# Side-chain replacements in a nanobody against an Enterococcus PqqD family protein

Our target was a PqqD family protein from Enterococcus: MRLNGELAYEKLGNDLYLSLNDEIYLLDNEVSIYIFELLKTNVALSHVKEKVLIRFADSGDYSNEEKEKYITEFISDLINNQILLQDQVNQ

Our starting binder was a nanobody of 113 residues: QVQLQESGGGLVQPGGSLRLSCAASGTSVRLNPMGWYRQAPGKERELVASISSTGVLRYAESVEGRFTISRDNVKNTLYLQMNSLKPEDTAMYYCRDDDLGSWGQGTQVTVSS

Here is the predicted structure of the unmutated complex.
């Protein structure tokens, strides 16, 4: 998985602003911003899940299953909006 | 059965503010992606702002910095704060459950001097 090459982004304060296709997206929570930072490289979903679970292991409010569900849903949202691109398997 | 009821529209001068509300039942504004859309006379309905199930906020570039989408999960209500209103913001504004495709009946916003 890798970010769309046409995506522009800028962190302003504690928020991350994304611009693509005449629309503005705002990420305003620490977990989603951390995931985005991981996605700046070509990464697999399993790597993203591993890093997020380690980085936010101290959160007692959510189980690992709940965290993984959030990661999967967030990644799917980014793909659906073409912010995140998956590698083509066209062989 | 999903019901979405918009309120808070009205007549306002350029530069003014309005706050739209969408009271929801039969769906969850916390769990489902929700959005505000608008339709001006003779135009197609367009996205204004949305919030995903994971909390990603999305704005049309024309309203970014002026409009803020939010929700109150306890009241099961979606909001649109509209500041620095312009005549081109005049439209019928609709609340939508983007997952189920359900629409409210709309609330009119008119920006005129």
């Amino acid at each position: 998985m890798r970010l769309n090459g046409e995506l522009a982004y800028e962190k302003l304060g504690n928020d991350l602003y994304l611009s693509l296709n005449d629309e503005i997206y705002l990420l305003d929570n620490e977990v989603s911003i951390y995931i985005f930072e991981l996605l700046k490289t070509n990464v697999a979903l399993s790597h993203v899940k591993e890093k997020v679970l380690i980085r936010f292991a101290d959160s007692g409010d959510y189980s690992n299953e709940e965290k993984e569900k959030y990661i999967t849903e967030f990644i799917s949202d980014l793909i659906n909006n073409q912010i995140l691109l998956q590698d083509q398997v066209n062989q | 059965q999903v019901q979405l009821q918009e309120s808070g529209g009205g007549l306002v001068q350029p530069g003014g503010s309005l706050r739209l509300s969408c009271a929801a039942s039969g769906t969850s504004v916390r769990l489902n992606p929700m959005g505000w859309y608008r339709q001006a006379p003779g135009k197609e309905r367009e996205l204004v702002a949305s919030i995903s199930s994971t909390g990603v906020l999305r704005y049309a570039e024309s309203v970014e910095g002026r409009f803020t989408i939010s929700r109150d999960n306890v009241k099961n209500t979606l909001y649109l704060q509209m500041n620095s209103l312009k005549p081109e913001d005049t439209a019928m504004y609709y609340c939508r459950d983007d997952d189920l495709g359900s629409w409210g009946q709309g609330t009119q916003v008119t920006v005129s001097s």

Let's begin with the site. The target offered a strand running from E23 to L27, flanked by the loop residues D22 and D28, and a helical surface carrying Y70, E73, F74, D77 and N81. The binder met it mainly through CDR2. Binder L57 and Y59 paired backbone to backbone with the strand, S52 and T54 faced the helical surface, and V56 and R58 reached both.

All structures and binding effects here came from predicted complexes, and none was measured. Numbering is sequential along each chain, with no antibody scheme. Each variant carried replacements in the binder and was compared with the baseline, the best design up to that point.

## L57R and R58H

Our calculations indicated that L57R with R58H disfavored complex formation. R57 kept its backbone bond to target L26 and added a salt bridge to D28. H58, however, lost the hydrogen bond to target N81, and the salt bridge to E23 became a hydrogen bond. Those losses may have outweighed the gain.

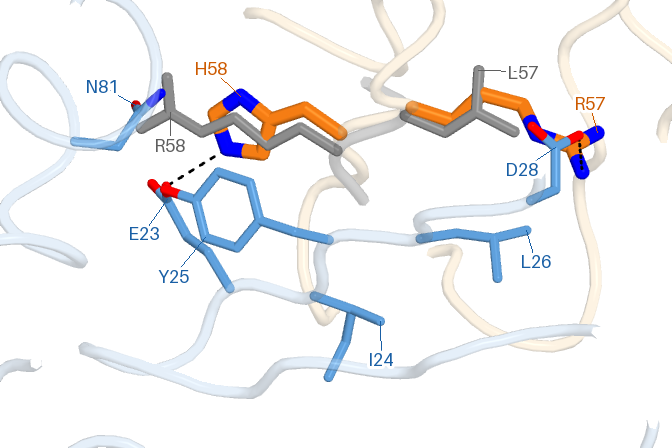
L57R and R58H near target E23, L26, D28 and N81, with old side chains gray, new ones orange and target residues blue. The close-ups each come from a single predicted structure, whose polar contacts are dashed; the discussion ignores those that don't recur across predictions.

## T54L and Y59L

We evaluated T54L with Y59L, which badly hurt predicted binding. T54 had rested against target Y70, E73 and F74, and Y59 had paired with I24. The variant could not be placed reliably, so we had no new contacts to tell us which leucine was responsible.

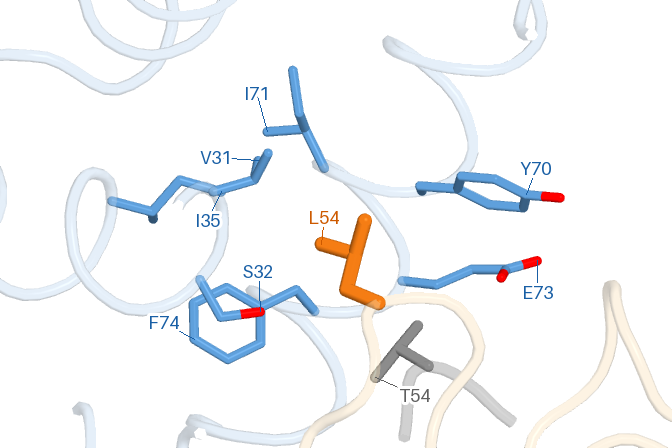
T54L among target S32, Y70, E73 and F74.

## Y59R

With Y59R alone in the binder, predicted affinity fell sharply. No dependable binding arrangement emerged. Notice that Y59's bond to target I24 used the backbone, which arginine also has, so that contact did not explain the result. Perhaps the aromatic ring helped hold the binder's strand in shape.

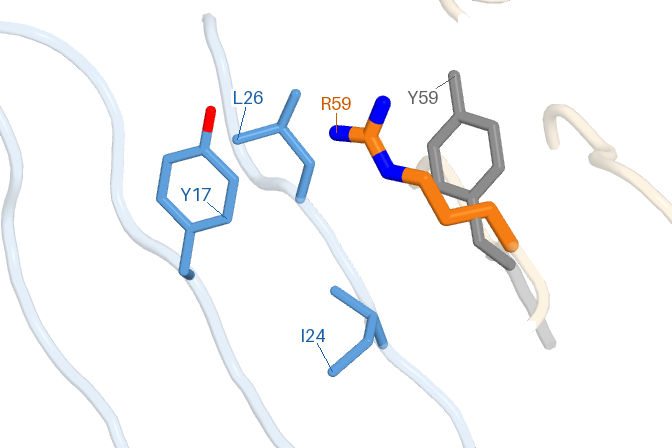
Y59R beside target Y17, I24 and L26.

## S52K and Y59K

When S52K and Y59K were applied, contact with the target was expected to weaken greatly. The binder's position became uncertain. S52 had hydrogen-bonded to target D77, and lysine, despite its complementary charge, may have been too long. Losing Y59 could also have been enough.

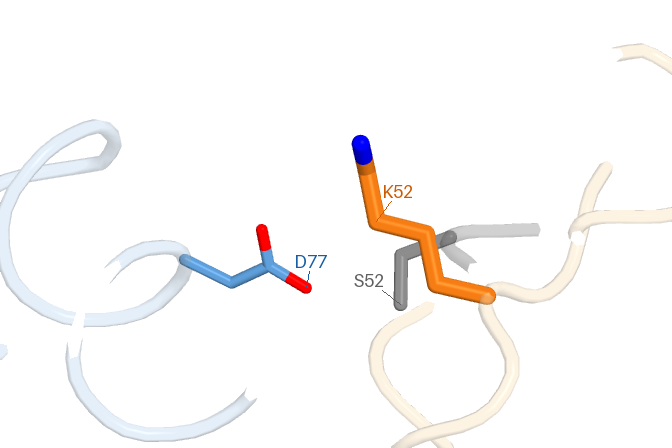
S52K beside target D77.

## R58N and Y59G

The calculations indicated that R58N with Y59G strongly disfavored the complex, leaving no trustworthy geometry. Asparagine lacked the charge and reach that R58 had brought to target E23, while glycine may have loosened the backbone opposite target I24.

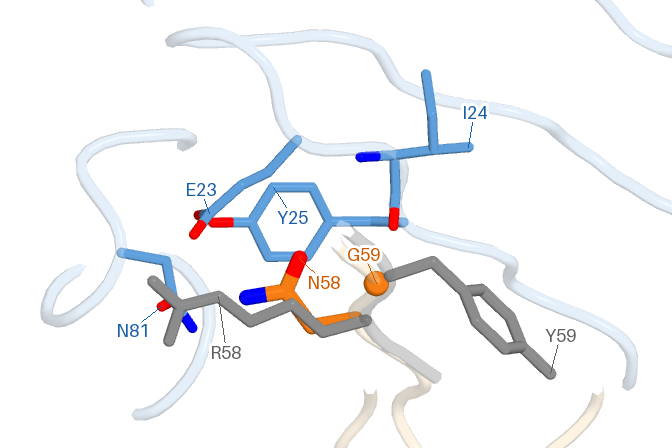
R58N and Y59G laid onto the baseline's pose, near target E23, I24, Y25 and N81.

## T54S and Y59M

Next came T54S with Y59M, which hurt modelled binding. S54 kept threonine's contacts and added a hydrogen bond to target D77, and M59 still paired with target I24. The contacts did not account for this decline.

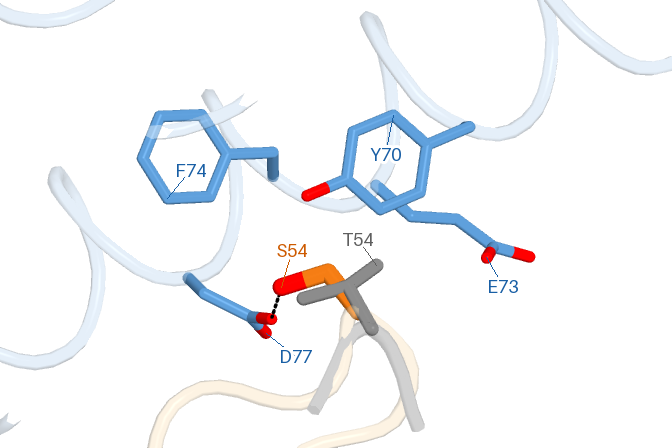
T54S among target Y70, E73, F74 and D77.

## T54L and L57Y

With T54L and L57Y in the binder, computed affinity dropped steeply. The earlier contacts, T54 with the target helix and L57 with target L26, gave way to an unresolved interface. Both replacements added bulk, so crowding at either position was plausible.

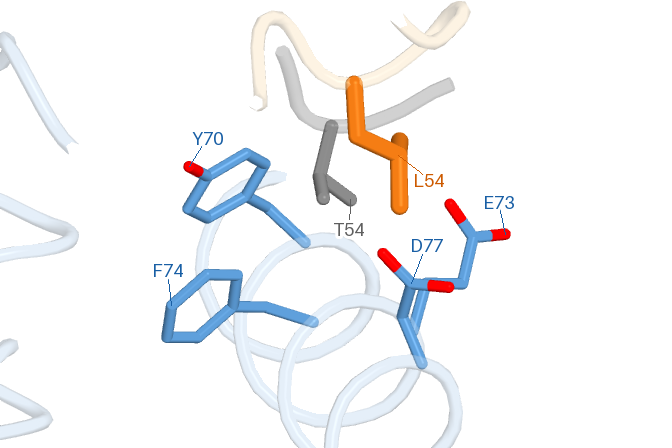
T54L among target Y70, E73, F74 and D77.

## S52K and Y59G

Applying S52K with Y59G was predicted to weaken the association severely. We obtained no reliable docking. The variant removed both the serine that bonded to target D77 and the tyrosine opposite target I24, and we could not separate their effects.

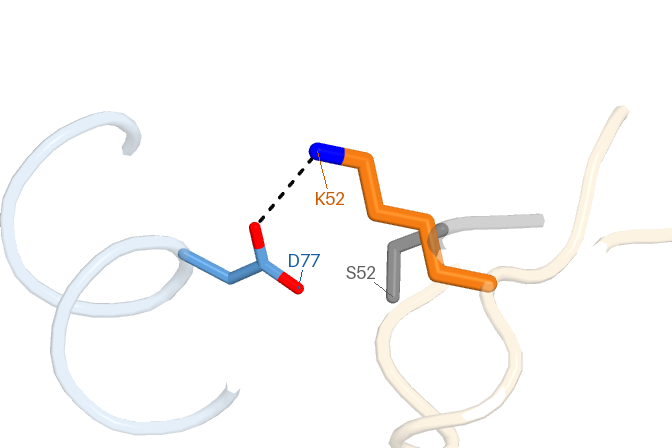
S52K next to target D77.

## R30E and G55K

Our calculations indicated that R30E with G55K favored complex formation, and this variant became the baseline. G55 had only grazed target L26 and D28, whereas K55 formed a salt bridge with D28. Binder V56 meanwhile lost its contact with target Y25.

Position 30, in CDR1, made no consistent target contact before or after. The new charge pair was therefore the more visible explanation, though neither replacement was tried alone.

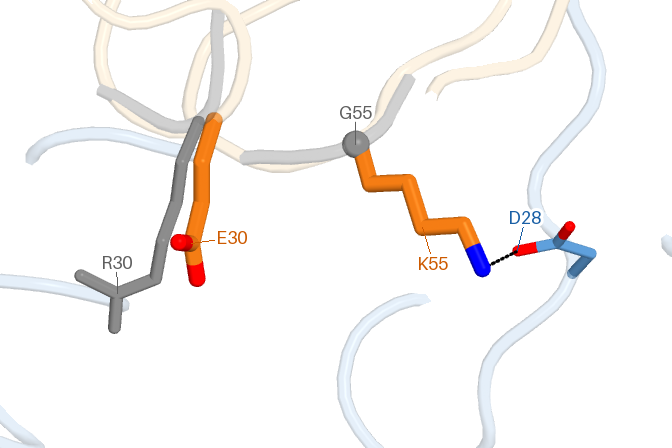
G55K and R30E, shown with target D28.

## L57M

We evaluated L57M, which helped predicted binding and was carried forward. Methionine preserved leucine's backbone bond and packing with target L26, and also reached D28. Its flexible, unbranched side chain probably fitted better along this end of the strand. Next door, binder R58 gained packing against target E23.

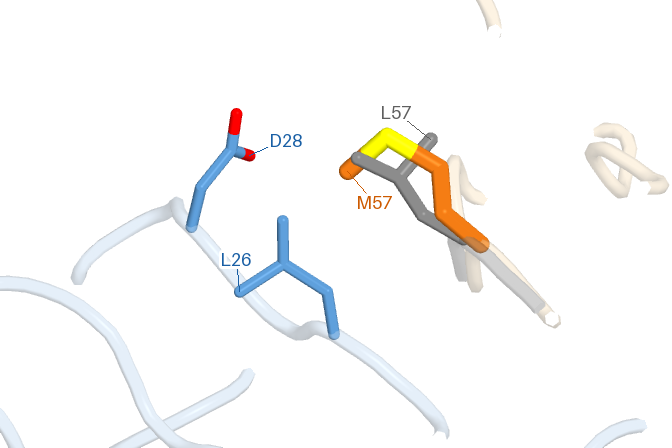
L57M beside target L26 and D28.

## R58K

When R58K went into the binder, predicted affinity roughly held, and the baseline kept its arginine. Both side chains lay against target E23 and Y25. Lysine gave up the E23 salt bridge but made a hydrogen bond to N81, which arginine lacked in this baseline. It looked like an even trade.

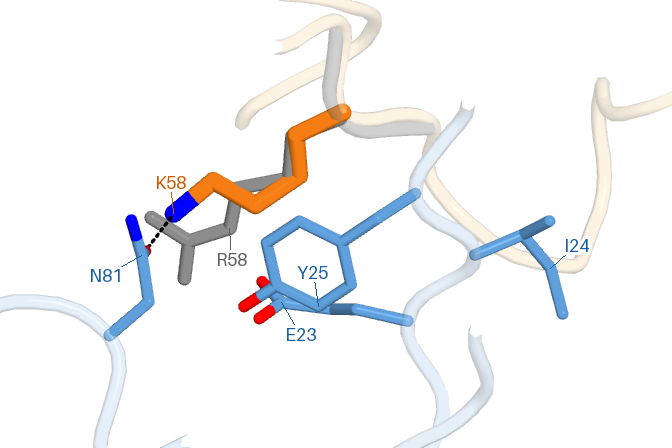
R58K near target E23, I24, Y25 and N81.

## R58K and Y59H

When R58K and Y59H were applied together, binding was expected to weaken greatly. Yet K58 engaged target E23, Y25 and N81, salt bridge included, and H59 kept the backbone bond to I24. Since R58K alone had been neutral, the comparison pointed to Y59H. The contacts did not show why, but even another aromatic ring apparently could not substitute for tyrosine.

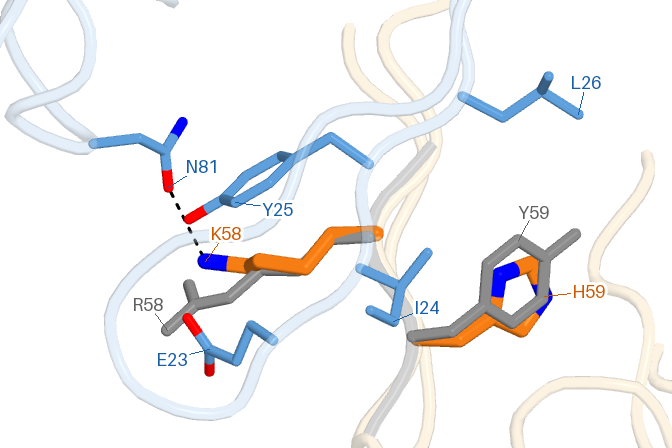
R58K and Y59H along target E23 to L26, with N81.

## S53N and Y59N

The calculations indicated that S53N with Y59N heavily disfavored complex formation. The binder found no convincing placement. S53 had only brushed target E73 and D77, so losing Y59 opposite I24 was the likelier cause, although N53 could have contributed.

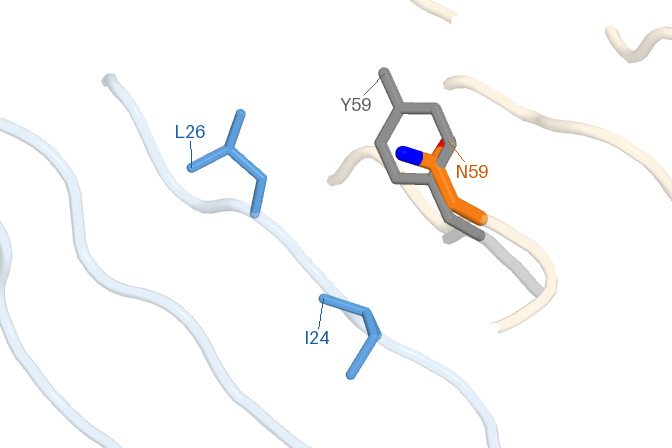
Y59N beside target I24 and L26.

## P33L and R58K

We evaluated P33L with R58K, which helped modelled binding, and both replacements entered the baseline. K58 retained arginine's packing with target E23 and Y25 and its salt bridge to E23, while adding the hydrogen bond to N81.

Recall that R58K alone had been neutral, which suggested that P33L made the difference, at least alongside lysine. Neither proline nor leucine at 33 held a lasting target contact, so the effect was presumably indirect, perhaps through loop shape.

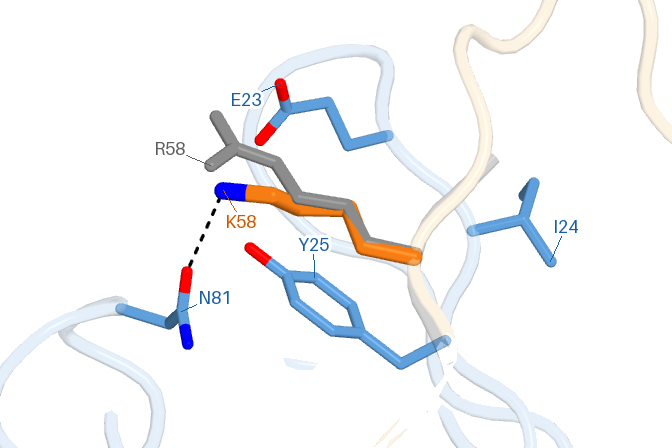
R58K among target E23, I24, Y25 and N81.

## S52Y and S53G

With S52Y and S53G in the binder, predicted affinity fell a long way. The complex was too uncertain to read. Tyrosine may have been too large where serine had bonded to target D77, and glycine may have slackened the loop near target E73.

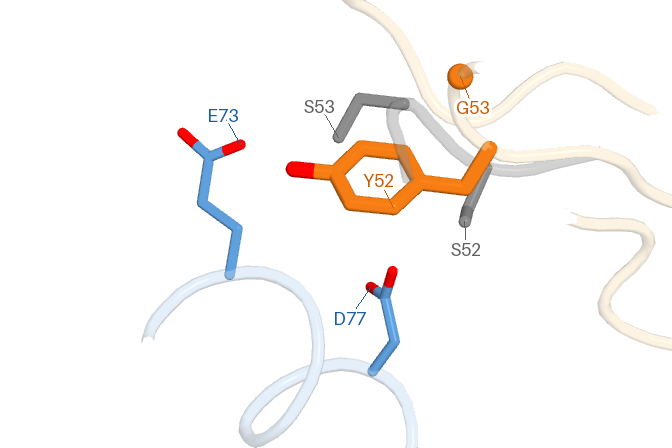
S52Y and S53G laid onto the baseline's pose, near target E73 and D77.

## S52N and K58L

Applying S52N with K58L was expected to weaken contact drastically, and no credible arrangement remained. Leucine could not reproduce lysine's polar bonds to target E23 and N81, and asparagine may have fitted poorly at target D77. Either could have contributed.

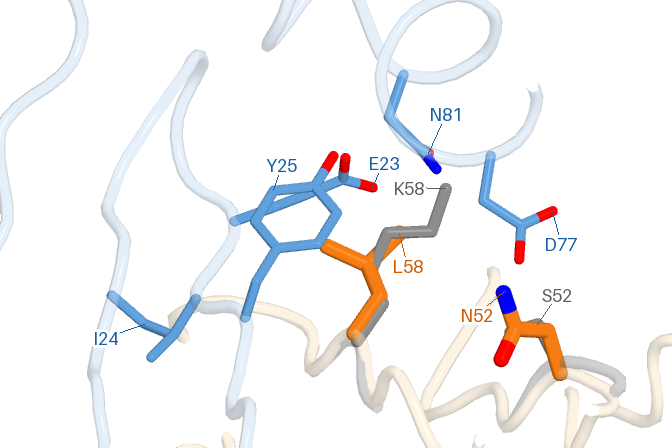
K58L and S52N laid onto the baseline's pose, near target E23, Y25, D77 and N81.

## R30E, P33L, G55K, L57M and R58K together

The best design overall carried these five replacements: QVQLQESGGGLVQPGGSLRLSCAASGTSVELNLMGWYRQAPGKERELVASISSTKVMKYAESVEGRFTISRDNVKNTLYLQMNSLKPEDTAMYYCRDDDLGSWGQGTQVTVSS

It was predicted to bind far better than the starting nanobody, and its interface was modelled with confidence.

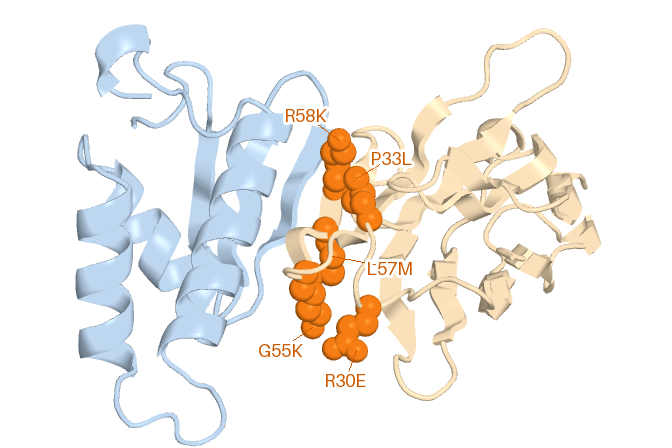
The whole final complex, with the target pale blue, the binder pale orange and the replaced side chains as orange spheres.

So what did this target want? The predictions favored a CDR2 that paired with the target's strand through the backbones of binder positions 57 and 59. They preferred flexible methionine to leucine at 57, and favored long, positive side chains at 55 and 58, facing target D28 and E23. Against the helix, the favored design kept small hydroxyl side chains, S52 and T54, both bonded to target D77, with compact V56 against target L27, F74 and D77. Binder E61 and E64 added framework contacts at target D22 and I24. Leucine at binder position 33 seemed to help indirectly, while the contribution of E30 stayed unknown.

As for what to avoid, every variant that replaced binder Y59 fared worse in the predictions, even when its backbone bond survived. Larger residues at 52 or 54 and loss of the positive charge at 58 also accompanied poorer predicted binding, though those warnings came only from paired replacements.